The target is the COX assembly mitochondrial protein.

Target sequence: MLTGDPEDRSLRNIEIDVLIPKKMRDKARDEICTEEVKAFTECCKNSSIFMVITCRKENTALKNCLDKWYQNEEFKNKCKEEYLDERSEFRRTGIPRKHNK

Starting nanobody, numbered sequentially along the chain: QVQLQESGGGLVQPGGSLRLSCAASGDIDSIIAIGWYRQSPGKQRELVATIEDDGDTYHVYSVKGRFTISRENAKNAWYLQMNSLKPEDTGVYYCHAFDEGFEESWGQGTQVTVSS

Computed backbone of the complex, before any changes:
Amino acid sequence: MLTGDPEDRSLRNIEIDVLIPKKMRDKARDEICTEEVKAFTECCKNSSIFMVITCRKENTALKNCLDKWYQNEEFKNKCKEEYLDERSEFRRTGIPRKHNK
Amino acid sequence: QVQLQESGGGLVQPGGSLRLSCAASGDIDSIIAIGWYRQSPGKQRELVATIEDDGDTYHVYSVKGRFTISRENAKNAWYLQMNSLKPEDTGVYYCHAFDEGFEESWGQGTQVTVSS
Repeated sequence: MLTGDPEDRSLRNIEIDVLIPKKMRDKARDEICTEEVKAFTECCKNSSIFMVITCRKENTALKNCLDKWYQNEEFKNKCKEEYLDERSEFRRTGIPRKHNK
Repeated sequence: QVQLQESGGGLVQPGGSLRLSCAASGDIDSIIAIGWYRQSPGKQRELVATIEDDGDTYHVYSVKGRFTISRENAKNAWYLQMNSLKPEDTGVYYCHAFDEGFEESWGQGTQVTVSS
């Protein structure tokens, strides 16, 4: 039996303080700051040791991109709505959206 | 269903330390985040710290640098190390789990009292 109300759009403290920020980080990394992630990843492959030091420019560019989007209120609201849509779908169907299980 | 049991609370002087433990049983593989909340008299229950299934941690500003959330390697026990305790840290501390079904589970709470 599904236990939550699919129509509920309210957020609990852990969702506000932890889970939506996690979604923002993941979405910015996976969908927005992709060039910065690729550049840092390629540099790290070539460096192997002390990669934060040798790839400082790439790491800083990635951090700056992520920080920009963490502070964006429109992006935060979009991530909030997507989180709520995922929660509503799970409460309706019982089927997780996470591809990695 | 996840069942949580806290331990380790008690009476301690200001500046002292306590280590809270949370033991989980049941469907522990569904847990995506474990947290510690506290409730002071006359106040709402508030988040203190969380640890996610990937190891990322979060601590609220008022406890950052003093409290540390951690997990045991067996992955069915979690801890809150509380150092430099202050009277305002007094309250009932609850272990909390958030799972893949977007449901919360709560322990029964353990009392922490910081007083001379």

All structures and binding outcomes here are computed, and none has been measured experimentally.

## Mutant 1: E100R

Judged against the parent sequence, the E100R mutant's predicted hold on the target is neither firmer nor looser. Glu100, in the binder's CDR3, has no stable contact, and arginine only grazes the target's Phe90. A charge reversal this peripheral seems to matter little, and Glu100 stays.

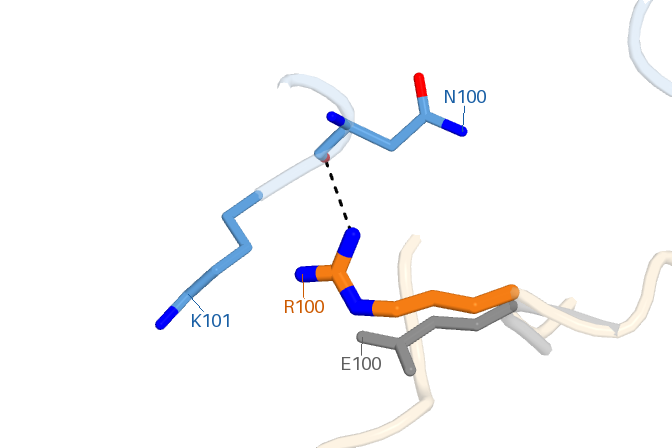
E100R near target Asn100 and Lys101, with the old side chain gray, the new one orange and target residues blue. Only one of the repeated predictions is pictured each time, with dashes for its possible hydrogen bonds; only those that persist from model to model count as bonds in the text.

## Mutant 2: I32L

Binding after I32L is predicted to be reduced. Ile32 in CDR1 brushes the target's Leu19, and leucine loses that touch. So faint a contact hardly explains the drop, but the edit is discarded.

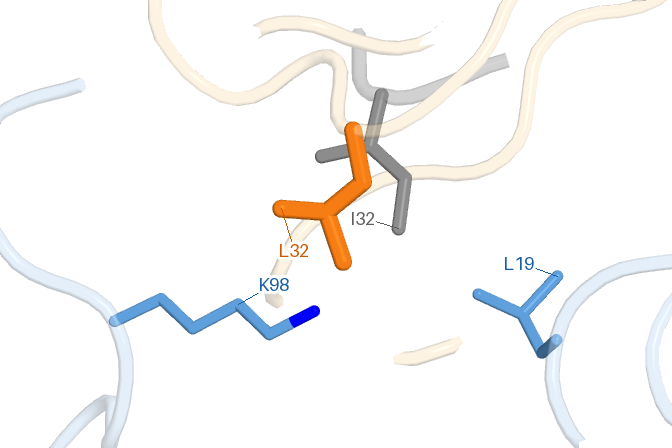
I32L with target Leu19 and Lys98.

## Mutant 3: F102Y

In silico, F102Y should not alter affinity. Phe102 in CDR3 lies against the target's Tyr83, Glu86, Arg87 and Phe90 and makes a backbone hydrogen bond to Arg12. Tyrosine preserves everything except the Glu86 contact, so the ring appears to do the work while the hydroxyl is merely tolerated. The parent sequence stands.

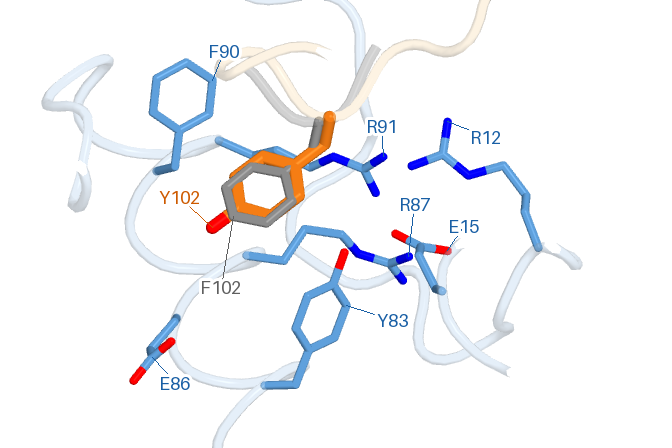
F102Y among target Arg12, Tyr83, Glu86, Arg87 and Phe90.

## Mutant 4: E52D and F102M

Here E52D and F102M are examined together, and predicted binding is greatly diminished. In the parent sequence, Glu52 in CDR2 rests on the target's Val18 and forms salt bridges with Lys22 and Arg25. Aspartate shortens that reach, while methionine removes the flat ring at 102. The mutant has no reliable placement on the target, and the two effects cannot be separated. Neither edit is kept.

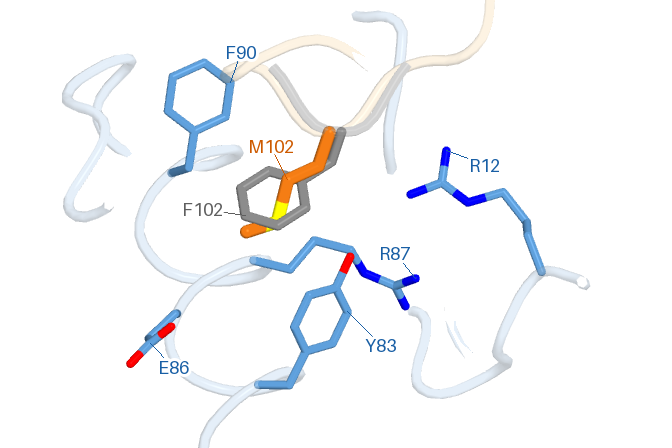
F102M with target Arg12, Tyr83, Glu86, Arg87 and Phe90.

## Mutant 5: T50S, F98V and G101D

T50S, F98V and G101D make a much worse predicted binder, with no dependable docking, and are dropped. Thr50 in CDR2 normally meets the target's Val18, while in CDR3 Phe98 covers Arg12, Ile14, Glu15 and Leu19 and Gly101 skims Phe90. Serine and valine remove nonpolar surface, and aspartate puts a charge into a flexible loop position. Any of these could contribute.

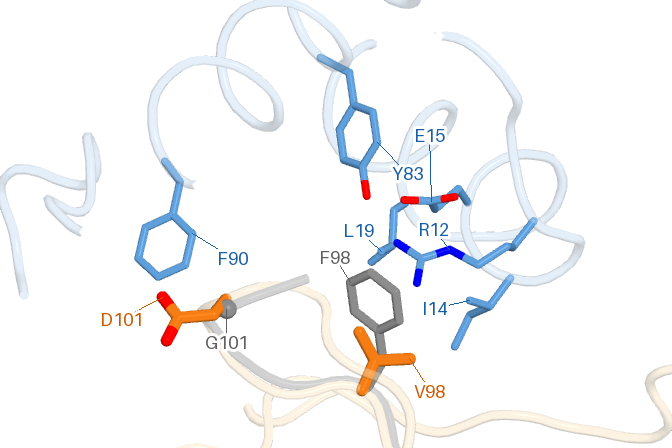
F98V and G101D laid onto the parent sequence's pose, with target Arg12, Ile14, Glu15, Leu19 and Phe90.

## Mutant 6: A33Y

Compared with the parent sequence, the A33Y mutant's modelled grip is firmer. Ala33 in CDR1 scarcely reaches the target's Ile14, whereas tyrosine lies across Val18 and Leu19. Covering this hydrophobic helix face apparently outweighs the losses nearby: Glu52 leaves Val18, Asp54 gives up its salt bridge to Lys22, and Phe98 slips off Arg12. A33Y joins the parent sequence.

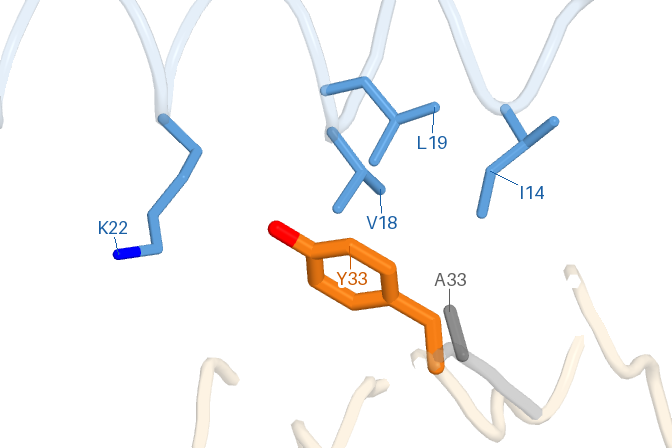
A33Y with target Ile14, Val18, Leu19 and Lys22.

## Mutant 7: T50M, F98W and F102Q

Binding after T50M, F98W and F102Q is predicted to fall sharply, with no trustworthy complex. Thr50 now only grazes the target's Val18, but both phenylalanines remain well engaged. Tryptophan may be too large for the site at Ile14, Glu15 and Leu19, and glutamine offers no ring to Tyr83 and Phe90. The blame cannot be apportioned, and all three edits are discarded.

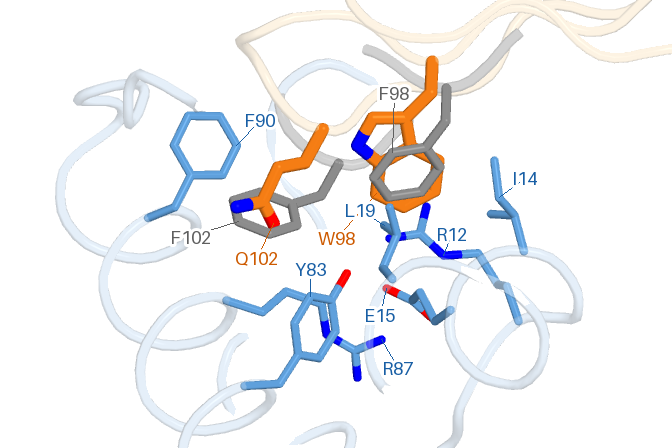
F98W and F102Q with target Ile14, Glu15, Leu19, Tyr83, Arg87 and Phe90.

## Mutant 8: D56E

Computationally, D56E should leave affinity as it is. Asp56 in CDR2 has no lasting contact, and the longer glutamate reaches the target's Lys22 and Arg25 to form salt bridges. Exposed ion pairs often barely repay the cost of shedding water, which may be why nothing is gained. Asp56 stays.

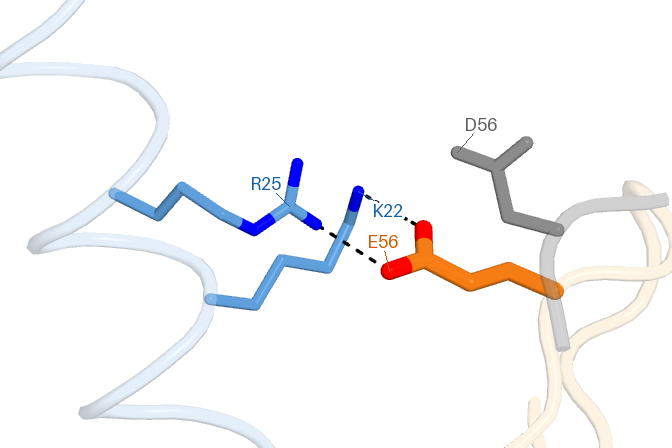
D56E with target Lys22 and Arg25.

## Mutant 9: F98L

F98L is examined on its own, and predicted binding is severely diminished. Phe98 spans the target's Ile14, Glu15 and Leu19, and with leucine the nanobody finds no convincing position. Hydrophobicity alone is evidently insufficient, and the site probably needs the phenyl ring's breadth and shape. The earlier mutants carrying valine or tryptophan here fit that reading. Phe98 is retained.

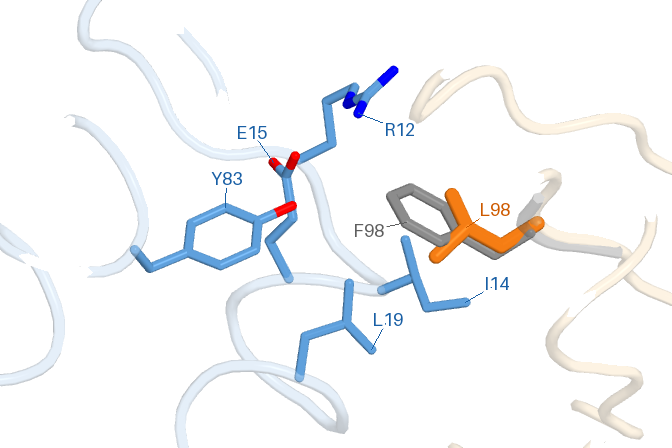
F98L with target Arg12, Ile14, Glu15, Leu19 and Tyr83.

## Mutant 10: E52M

E52M brings no change in predicted binding. Methionine keeps glutamate's contact with the side chain of the target's Lys22 but cannot form its salt bridge, which the binder's Asp54 takes over. Meanwhile Tyr33 loses the target's Leu19 and Glu104 loses Arg12. The charge at 52 thus looks dispensable, perhaps because a neighbor can supply it. The edit is not carried forward.

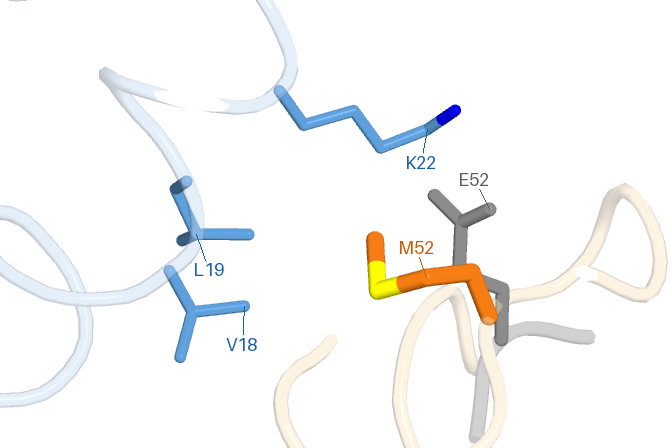
E52M with target Val18, Leu19 and Lys22.

## Mutant 11: Y33Q, H96M and F102M

Against the parent sequence, the mutant with Y33Q, H96M and F102M has a far looser predicted hold and no credible docking. Each edit removes a ring: Tyr33 from the target's Val18 and Leu19, His96 in CDR3 from Ile14, and Phe102 from Tyr83, Arg87 and Phe90. Every mutant so far without an aromatic at 102 has fared badly, though always with other edits present. None of these is kept.

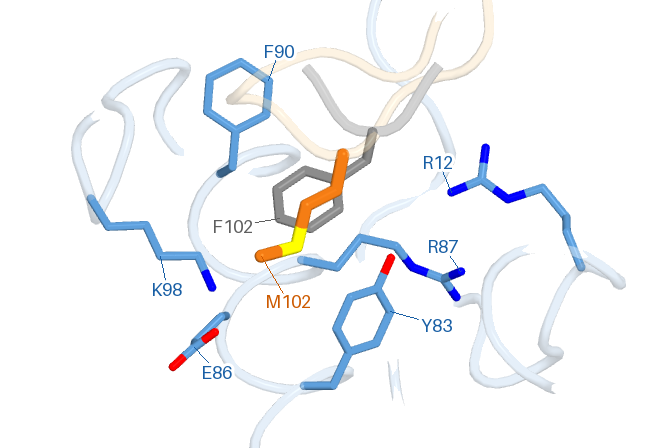
F102M with target Arg12, Tyr83, Arg87 and Phe90.

## Mutant 12: E52L, E100R and F102Y

Binding after E52L, E100R and F102Y is predicted to improve. Leu52 lies along the target's Lys22 without the old salt bridge, Arg100 grazes Phe90 as glutamate did, and Tyr102 preserves the phenylalanine's contacts.

The nanobody also shifts on the target. Phe98 regains Arg12, but Glu104 leaves it, Tyr33 loses Leu19, and Asp54 comes close to the target's like-charged Asp26. These mixed changes do not clearly explain the gain. E100R and F102Y were each neutral in the starting design, but leucine is untested alone, so the credit goes to the combination. All three enter the parent sequence.

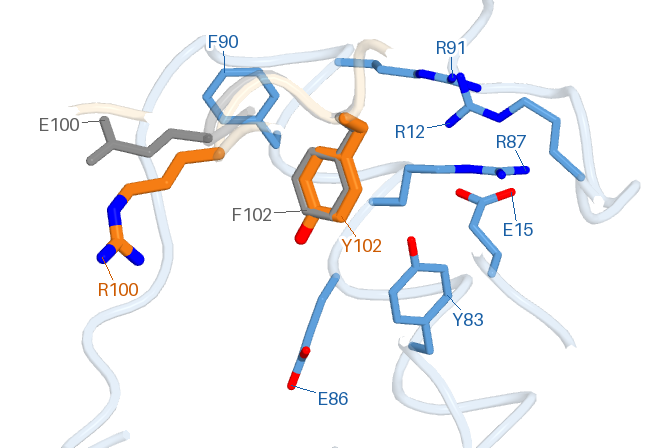
F102Y and E100R with target Arg12, Tyr83, Arg87, Phe90 and Arg91.

## Mutant 13: I31L and Y33A

In silico, I31L with Y33A should raise affinity. Position 31 in CDR1 makes no stable contact with either side chain. Tyr33, by now resting on the target's Ile14 and Val18, reverts to an alanine that just reaches Ile14.

In exchange, the binder's framework Tyr37 settles against the target's Asn13 and hydrogen bonds to the Ile14 backbone, and Thr50 closes on Val18. Glu104 loses a contact with Ile14, but the unfavorable approach of Asp54 to Asp26 disappears. The ring that helped earlier may have become an obstacle in the shifted arrangement, although I31L could also contribute. Both edits are kept.

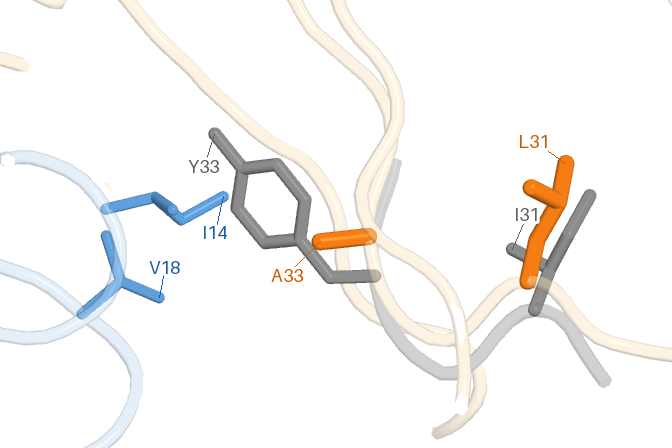
Y33A and I31L with target Ile14 and Val18.

## Mutant 14: I32L and I34V

Here I32L and I34V are examined, and predicted binding is unaffected. Ile32 now sits properly against the target's Leu19, and leucine does the same. Position 34, also in CDR1, makes no sustained contact as isoleucine or valine. With the contacts at both positions preserved, the parent sequence stays.

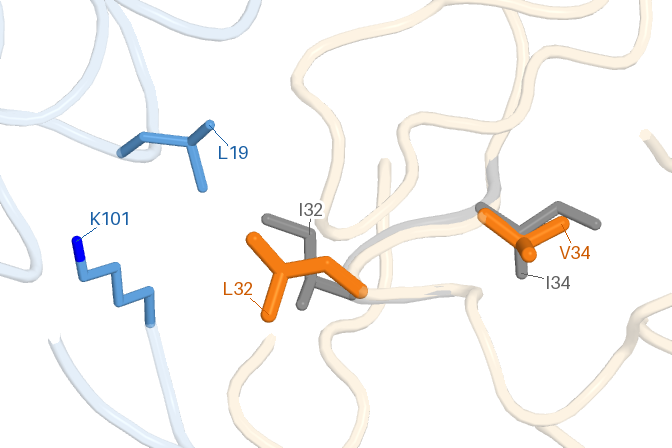
I32L and I34V with target Leu19 and Lys101.

## Mutant 15: Y102F

Y102F yields no change in computed binding. Phenylalanine keeps the contacts with the target's Tyr83, Arg87 and Phe90 and the backbone hydrogen bond to Arg12. The binder's Leu47 picks up Ile14 and its Tyr58 picks up Asp17, to no evident benefit. The two rings again look interchangeable, and Tyr102 remains.

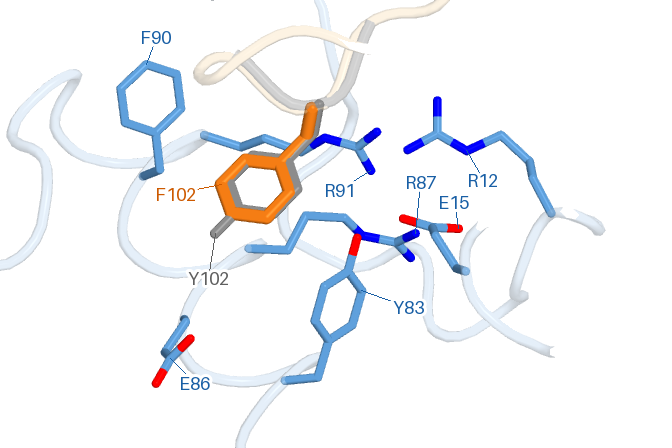
Y102F among target Arg12, Tyr83, Arg87 and Phe90.

## Mutant 16: I32L and D56E

Relative to the parent sequence, the mutant with I32L and D56E is predicted to hold about equally well. Leu32 maintains the contact with the target's Leu19. Where Asp56 only brushed Lys22, glutamate forms salt bridges with Lys22 and Arg25, and the binder's Tyr58 gains Asp17. Once more these extra ion pairs bring no apparent advantage, and neither edit is adopted.

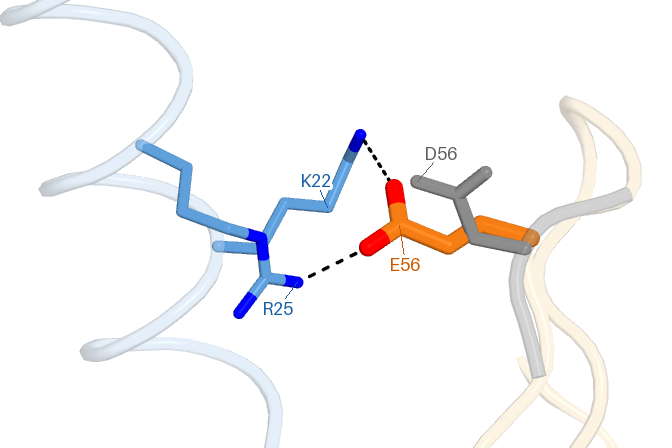
D56E with target Lys22 and Arg25.

## Mutant 17: I32L

Binding after I32L alone is predicted to be unchanged. Leucine loses isoleucine's contact with the target's Leu19, while the binder's Leu47 and Tyr58 gain Ile14 and Asp17. Since this edit hurt the starting design, its effect seems to depend on the surrounding interface, and the Leu19 contact alone is a poor guide. Ile32 stays.

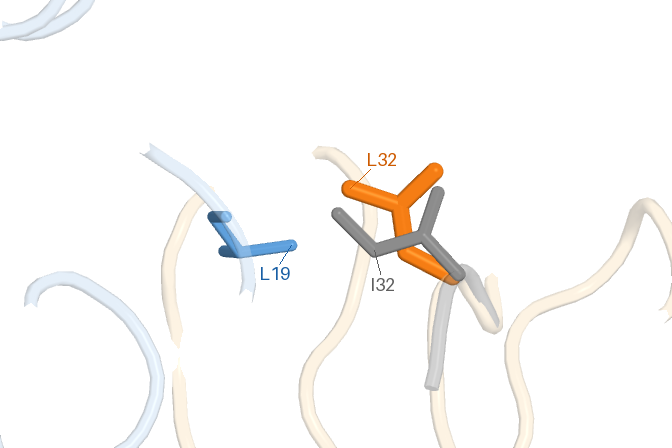
I32L with target Leu19.

## Mutant 18: A33F and T50I

In silico, A33F with T50I should lower affinity greatly. Locally the edits look attractive: Phe33 covers the target's Ile14, Val18 and Leu19, far more than alanine does, and Ile50 keeps threonine's contact with Val18. However, Tyr37 loses both Asn13 and its hydrogen bond to Ile14, and Leu52 comes away from Val18. The added bulk plausibly props the surfaces apart, though neither edit can be blamed alone. Both are discarded.

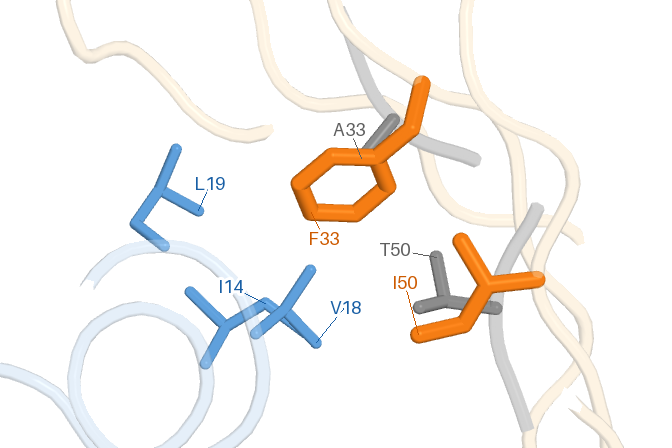
A33F and T50I with target Ile14, Val18 and Leu19.

## What the target asks of a binder

The best design overall is mutant 13, which differs from the start by I31L, E52L, E100R and F102Y. Its predicted binding is far better than the starting nanobody's, and its modelled interface is moderately confident.

Final sequence: QVQLQESGGGLVQPGGSLRLSCAASGDIDSLIAIGWYRQSPGKQRELVATILDDGDTYHVYSVKGRFTISRENAKNAWYLQMNSLKPEDTGVYYCHAFDRGYEESWGQGTQVTVSS

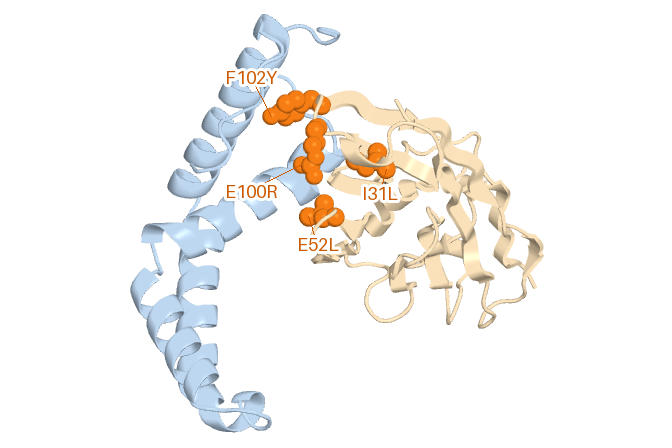
The final complex, with the target pale blue, the binder pale orange and side chains that differ from the start as orange spheres.

The predictions favor two aromatic anchors in CDR3. Phenylalanine at 98 covers the target's Arg12, Ile14, Glu15 and Leu19, and even leucine is a poor substitute. Position 102 takes phenylalanine or tyrosine against Tyr83, Arg87 and Phe90, with a backbone hydrogen bond to Arg12, although the case against other residues there rests on combined edits.

Around these anchors, the models favor modest side chains on the target's hydrophobic helix face: Ile32 at Leu19, Thr50 at Val18, and Leu52 at Val18 and Lys22. The binder's Tyr58 also meets Val18, His96 meets Ile14, and Tyr37 hydrogen bonds to the Ile14 backbone. At the polar edges, Asp54 pairs with the target's Lys22, Glu103 hydrogen bonds to Thr3, and Glu104 rests on Arg12.

Further salt bridges to Lys22 and Arg25 offer no predicted gain. The changes to avoid are removing the anchor rings and adding bulk at 33 and 50 together. A ring at 33 helps the starting design, but once Tyr37 sits against the target, the predictions favor keeping alanine there.